How does a nanobody grip a surface where oily side chains sit among polar and charged ones? The site on this target, a DUF4440 domain-containing protein from Gammaproteobacteria, spreads that mixture across strands, helices and loops, and any polar group buried there gives up its bonds to water. All structures and binding effects here are computed, not measured.

The target sequence: MSEILESEIREQEDNLRRAMLSSDIARLDQALAENLIFTNHLGQRVDKCMDLEAHKAGLLRLTSIELSGQRILVSGQNTAVVSVKADIEGTYSGHPAGGRFAFTRVWSKDSGQWQVIAAHSGIVA

The starting nanobody: QVQLVESGGGLVQAGGSLRLSCAASGNHYYDNTIGWYRQTPGSQRELVATIYNSIYFGAGNTNYVDSVKGRFTISGDNAKNTVYLQMSSLKPEDTAVYYCNLRTFDIVRREEYDYWGQGTQVTVSS

Predicted starting complex, target first:
């Protein structure tokens, strides 16, 4: 049971990664909850609308996301927490936008599909 | 409404050091450039140093005017919403009112906003 849910979350994490790489607005919209709480590496709150606009406007362009050290904690049947490191390459508004980051994401299936309801990113030195 | 409060100015002898602080409060920041400018009476404000932060995967791109390169360092502490200007090897020519500036970009509206502090006096005696 837990292995099945973990497998689902690994697939969702990979779908999210690919959607970010291709700036796939429709898939990002599906993967992110309307009430998403995201706190970034600068301590700023970024909501779903701002995240989608960054991709839609072509401001954020990611060219590589390499994941490592993924850990998945399944809680009940509808919730999972992911901790993962990412080596990221890309640009934002023409400036380099990359580095090594650690993410914590909370996935929920309460809406009927897996969506990210919370996330935090931090810089790994 | 964003508020910027500078501190750390004062009187120092030539060759000395000071650290200026700029604490920001108020509205949410997304993309931002935080900078220090300085002004002497009768002149326009001139850029001293900036640090650019992006909401995505980038931080700490700095820029300096040539006259302060190697002597001044700009840095940030995002946990405290504070930017610092470490000034070393100070010269009488560095005497000025130093202002903190925050320039932000609203990604949804595609608009730029500009905020200034009240200034802090730096006086370098010979």
């Amino acid at each position: 049971m837990s292995e099945i849910l973990e497998s689902e979350i690994r697939e969702q994490e990979d779908n999210l990664r690919r959607a970010m790489l291709s700036s796939d607005i429709a898939r990002l919209d599906q993967a992110l909850a309307e009430n998403l709480i995201f706190t970034n590496h600068l301590g700023q709150r970024v909501d779903k609308c701002m995240d989608l606009e960054a991709h839609k406007a072509g401001l954020l362009r990611l060219t590589s996301i390499e994941l490592s050290g993924q850990r998945i904690l399944v809680s009940g049947q509808n919730t999972a927490v992911v901790s993962v490191k990412a080596d990221i390459e890309g640009t934002y508004s023409g400036h380099p936008a990359g580095g090594r980051f650690a993410f914590t994401r909370v996935w929920s299936k309460d809406s009927g599909q897996w969506q990210v309801i919370a996330a935090h990113s931090g810089i790994v030195a | 409404q964003v508020q910027l409060v500078e501190s750390g100015g004062g009187l120092v002898q030539a060759g000395g050091s000071l650290r200026l602080s700029c604490a920001a409060s108020g509205n949410h920041y997304y993309d931002n450039t935080i900078g220090w400018y300085r002004q002497t009476p009768g002149s326009q404000r001139e850029l001293v140093a900036t640090i650019y932060n992006s909401i995505y995967f980038g931080a700490g791109n700095t820029n300096y005017v040539d006259s302060v390169k190697g002597r001044f360092t700009i840095s940030g502490d995002n946990a405290k919403n504070t930017v610092y200007l470490q000034m070393s090897s100070l010269k009488p020519e560095d005497t000025a009112v130093y202002y903190c500036n925050l320039r932000t970009f609203d990604i949804v509206r595609r608009e730029e906003y500009d905020y200034w502090g009240q200034g802090t006096q730096v006086t370098v005696s010979s």

Numbering is sequential along each chain, not by an antibody scheme. Every mutation is in the binder, and each mutant is built on the running best, initially the starting nanobody.

How do F57S and R110M alter recognition of the target? F57, in CDR2, lies against target L60, L62, I88, A97 and F101, while R110, in CDR3, grazes target E53 and A57. Predicted recognition worsens. No reliable pose emerges, but serine probably leaves the hydrophobic patch under the ring uncovered. R110M may also contribute.

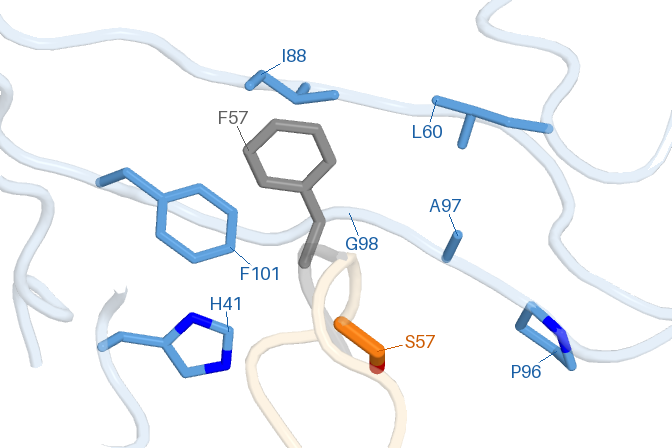
F57S near target L60, I88, A97 and F101, with the old side chain gray, the new one orange and target residues blue. The close-ups each come from a single predicted structure, whose polar contacts are dashed; a bond that most other predictions lack is treated as absent in the text.

Do Y30Q, I55E and G58Y help or hurt? In CDR1, Y30 makes a backbone hydrogen bond to target Q44 and touches target M50. In CDR2, I55 makes a backbone hydrogen bond to target N40, and G58 skims target H41, A97 and F101. They are predicted to hurt. The mutant cannot be placed with confidence, so a buried charge at 55 and crowding at 58 are only possibilities.

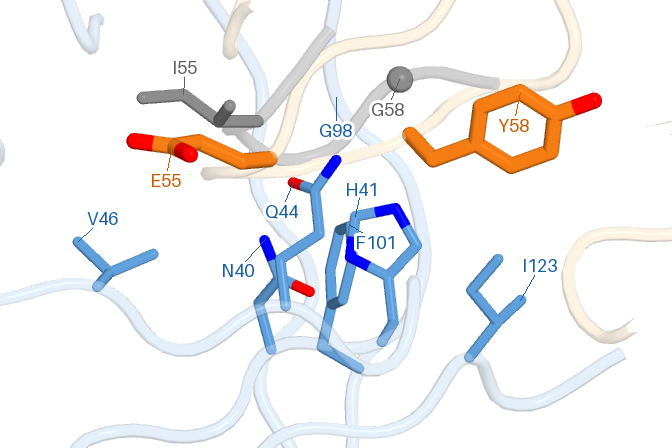
I55E and G58Y near target N40, H41, V46, F101 and I123.

Is N32D with I55L better, worse or a tie? N32, in CDR1, brushes target Q44, and I55 has its backbone bond to target N40. Worse, in the prediction. Without a dependable pose, the effect of the new charge cannot be separated from that of the reshaped hydrophobic side chain.

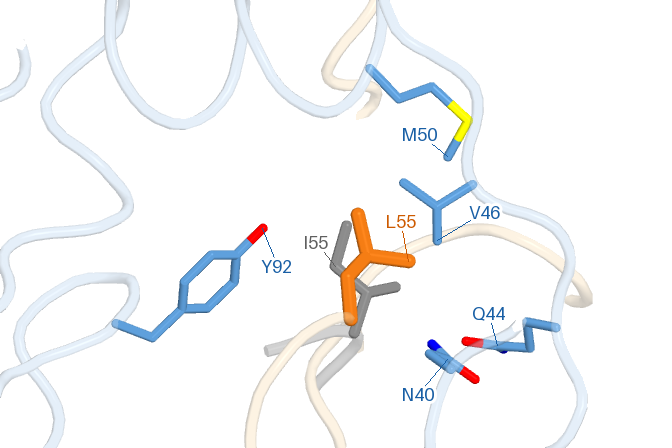
I55L near target N40, Q44 and V46.

Would a mutant with Y29D and G58P bind less well than the running best? Y29, in CDR1, makes a backbone hydrogen bond to target Q44, and G58 hardly reaches target H41, A97 and F101. No, it is predicted to bind better, and both mutations carry forward.

D29 rests against target Q44 and R45 and hydrogen-bonds to the latter's backbone, while P58 meets target F101 and I123. Aspartate may suit the nearby arginine, and proline may stiffen the loop while covering hydrophobic surface. Together they seem to outweigh the contacts that binder Y52, F57 and I107 lose with target H95, L62 and M50, respectively.

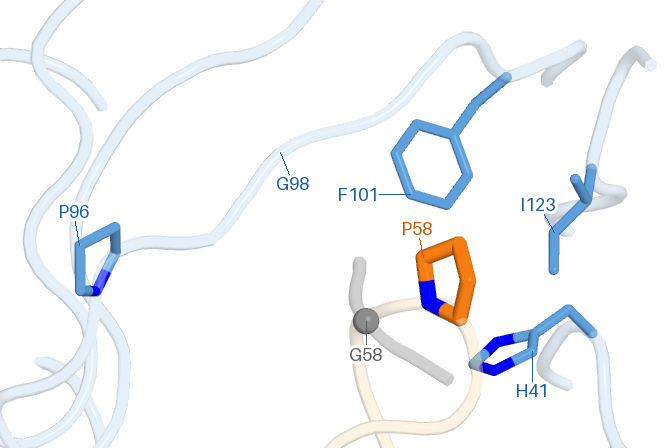
G58P near target H41, F101 and I123.

What do D29L, Y30F and R110K do to recognition? D29 bonds to the backbone of target R45, Y30 contacts target Q44 and M50, and R110 now forms a salt bridge with target E53. Modelled recognition worsens. K110 keeps the bridge, F30 still touches target M50, and L29 leans on target Q44. The hydrogen bonds from 29 and 30 disappear, however, which is the likeliest cost.

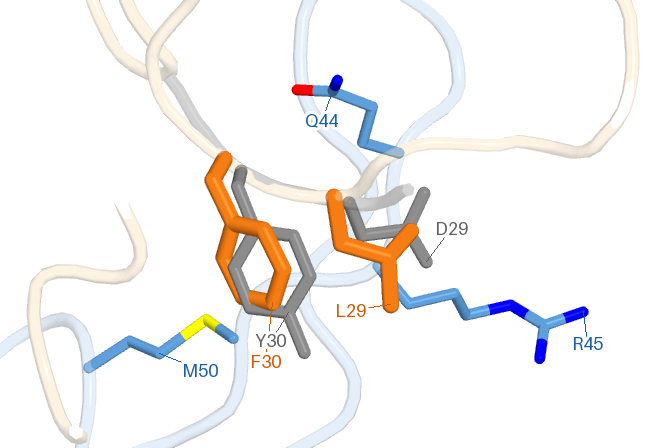
D29L and Y30F near target Q44, R45 and M50.

Is binding helped or hurt by D29Y, N53K and V108S? D29 engages target Q44 and R45, N53 in CDR2 grazes target L42, and V108 in CDR3 sits on the target's helical C49 and M50. Predicted binding is hurt. Y29 regains its backbone bond to target Q44 but loses target R45, K53 finds no lasting partner, and S108 only skims the helix. Both the reversal at 29 and the lost nonpolar packing could matter.

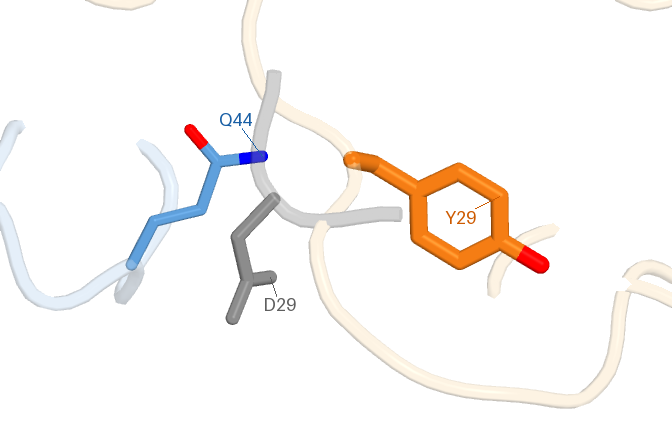
D29Y near target Q44, with the old binder laid onto the new pose.

Does N32P with I55M rate as better, worse or a tie? N32 lightly touches target Q44, while I55 bonds to target N40 and now also rests on target V46. Far worse, as computed. No trustworthy pose is available to explain this, though proline could distort CDR1 and the longer methionine could fit poorly.

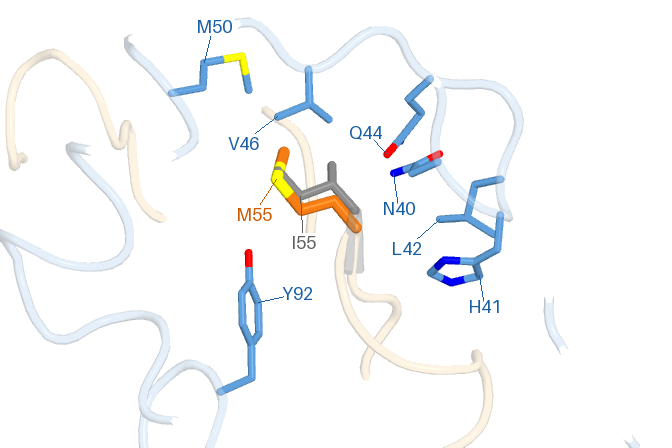
I55M near target N40, Q44, V46 and M50.

Would Y52E, I55L and T104L weaken binding relative to the running best? Y52, in CDR2, grazes target Y92, I55 contacts target N40 and V46, and T104, in CDR3, has no persistent target contact. No, predicted binding improves, and this mutant becomes the running best.

L55 keeps the old contacts and adds packing against target Q44, so leucine's shape may suit these strand residues. E52 and L104 hold no steady contact but could act indirectly. I55L also appeared in a losing mutant, which suggests that either N32D was the problem there or leucine depends on its surroundings.

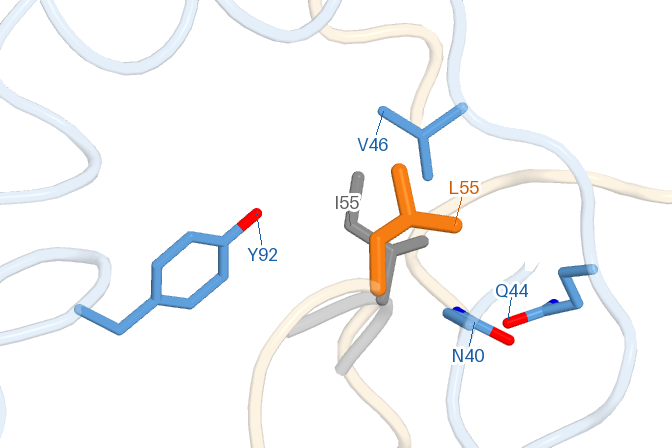
I55L near target N40, Q44, V46 and Y92.

How does recognition respond to D31L, L55R and F57E? D31, in CDR1, touches and hydrogen-bonds to target Y92. L55 lies along target Q44 and V46, and F57 covers target L60, Y92, A97, G98 and F101, with a backbone bond to target H41. Predicted recognition worsens sharply, and no convincing pose remains. Charges at 55 and 57 probably suit their largely nonpolar surroundings badly, and leucine's side chain cannot hydrogen-bond at 31.

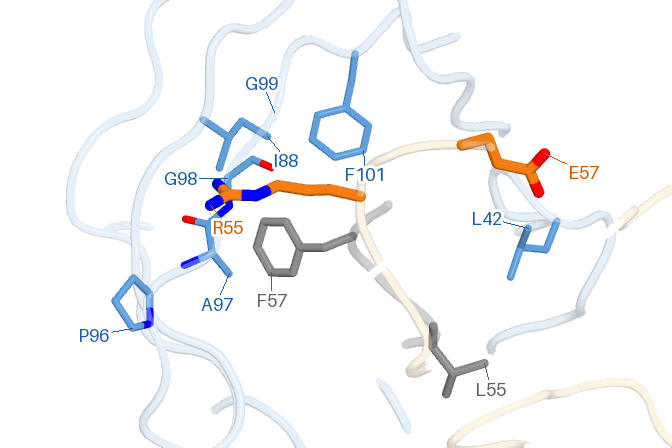
F57E and L55R laid onto the earlier design's pose, with target L42, I88, A97 and F101.

Do N32D and I107R hurt or help? N32 brushes target Q44, and I107, in CDR3, nestles against target A54 and L59. They hurt predicted binding greatly. D32 has no stable contact, and R107 keeps target L59 but loses target A54, although binder N61 gains contact with target H95. Arginine seems a poor match for this nonpolar spot, but N32D is again a suspect.

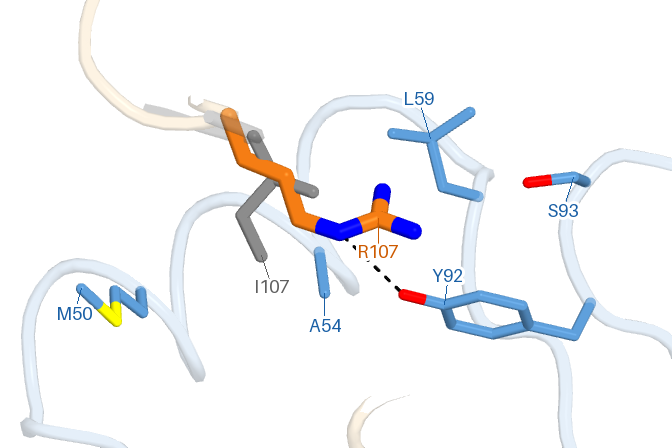
I107R near target M50, A54, L59 and Y92.

Which describes H28Y with L55T: better, worse or a tie? H28, in CDR1, just reaches target Q44, while L55 lies against target Q44 and V46. Worse, by prediction. Y28 remains peripheral, and T55 keeps the backbone bond to target N40 but trades its packing for a hydrogen bond to target Q44. Binder S54 and P58 also gain contacts with target H41 and G99, respectively. Nonpolar bulk at 55 may be worth more than these additions.

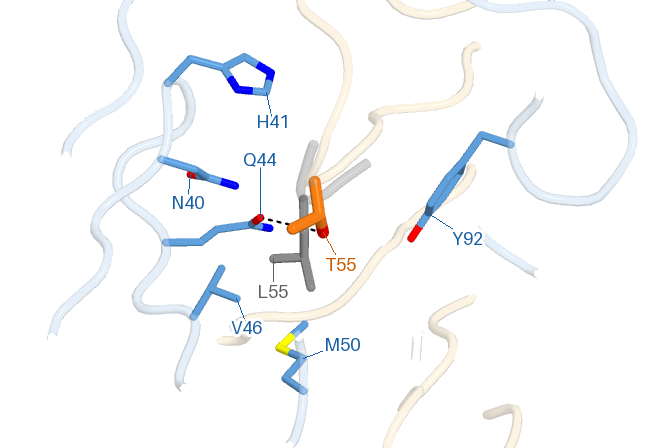
L55T near target N40, H41, Q44 and V46.

Would a mutant carrying N32Y and S54N bind less well than the running best? N32 grazes target Q44, and S54, in CDR2, rests on target Y92. No, it is expected to bind better, and both mutations are kept.

Y32 lightly touches target L42 and Q44, N54 stays on target Y92, and binder F57 regains target L62. The loops may settle a little differently, but these modest contact changes do not clearly explain the gain or show which mutation supplies it.

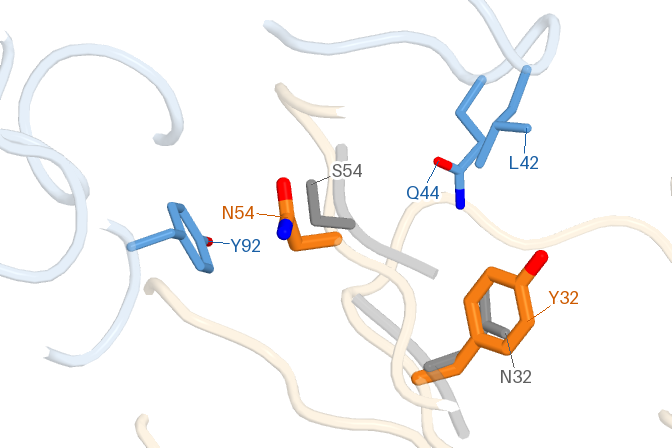
S54N and N32Y near target L42, Q44 and Y92.

How do D29Q and D31V change recognition? D29 touches target R45 and bonds to its backbone, while D31 touches and hydrogen-bonds to target Y92. Computed recognition becomes far worse. Q29 merely brushes target M50, and V31 skims target L59 and Y92. Binder Y30 and L55 also lose their hold on target Q44, suggesting that one or both aspartates help position other interface residues.

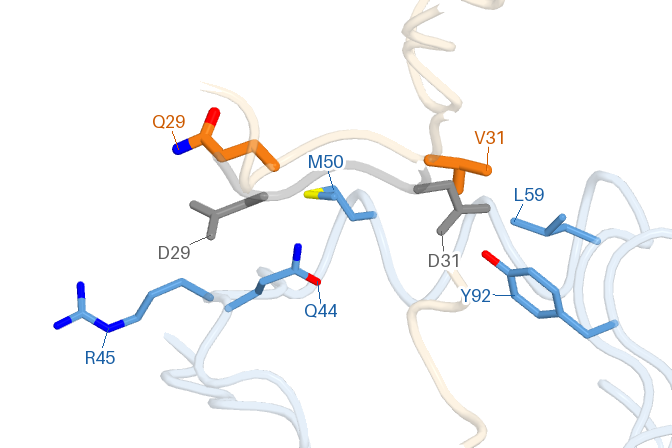
D29Q and D31V near target Q44, R45, M50, L59 and Y92.

Do H28D, D31V and P58F help or hurt binding? H28 now makes a backbone hydrogen bond to target Q44, D31 bonds to target Y92, and P58 sits against target F101 and I123. They are predicted to hurt severely. The pose is too uncertain to read, but valine lacks a hydrogen-bonding side chain, and phenylalanine may be too large for proline's place.

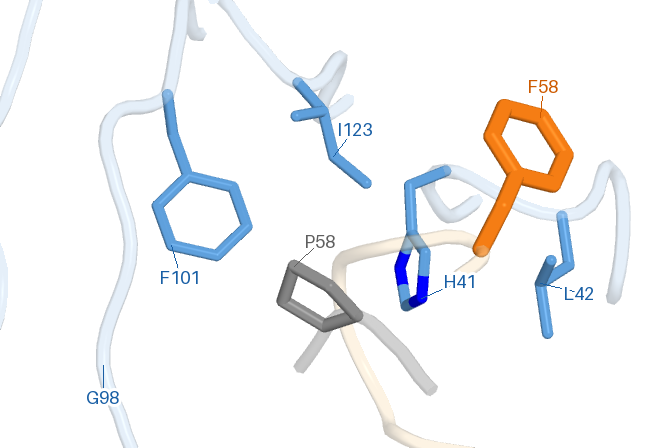
P58F laid onto the earlier design's pose, with target H41, F101 and I123.

Is a mutant with Y30H, D31N and N54Y better, worse or tied? Y30 has a backbone bond to target Q44, and D31 and N54 both contact target Y92. Far worse, in the model. The new residues keep those contacts, including the hydrogen bond from 31, yet binder L55 loses its packing on target Q44 and V46. Extra bulk at 54 may displace its neighbour, or the charge at 31 may matter.

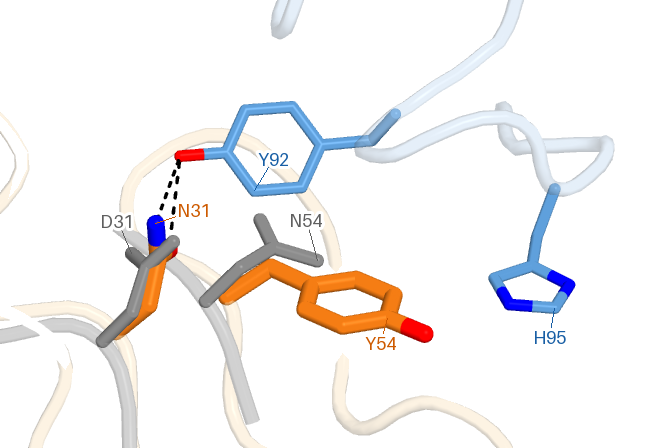
N54Y and D31N near target Y92 and H95.

The best design overall carries Y29D, N32Y, Y52E, S54N, I55L, G58P and T104L, and is predicted to bind far better than the start, with a confidently modelled interface.

Its sequence: QVQLVESGGGLVQAGGSLRLSCAASGNHDYDYTIGWYRQTPGSQRELVATIENNLYFPAGNTNYVDSVKGRFTISGDNAKNTVYLQMSSLKPEDTAVYYCNLRLFDIVRREEYDYWGQGTQVTVSS

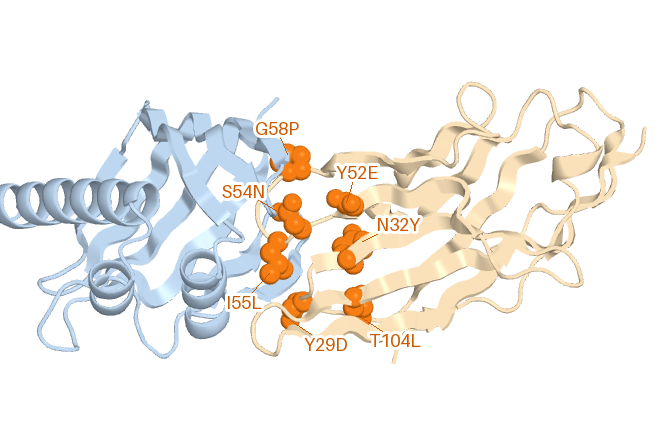
The final complex, with the target pale blue, the binder pale orange and side chains that differ from the start as orange spheres.

For this target, the predictions favor a hydrophobic centre in CDR2: leucine at 55 against target Q44 and V46, phenylalanine at 57 over target L60, L62, I88 and F101, and proline at 58 against target F101 and I123. Binder Y56, never varied, adds packing and a hydrogen bond to target D51.

Around that centre, they favor hydrogen bonding from CDR1, with aspartates at 29 and 31 facing target R45 and Y92, and backbone bonds from 28 and 30 to target Q44. Tyrosine at 32 and asparagine at 54 are supported only as a pair. In CDR3, they favor nonpolar side chains at 107 and 108 along the target helix, with a positive charge at 110 beside target E53.

Since mutations always come in groups here, the warnings are inferences. The predictions disfavor charge at binder positions 55, 57 and 107, small polar replacements at 55, 57 and 108, aromatic bulk at 54 and 58, aspartate or proline at 32, and giving up the aspartates at 29 and 31.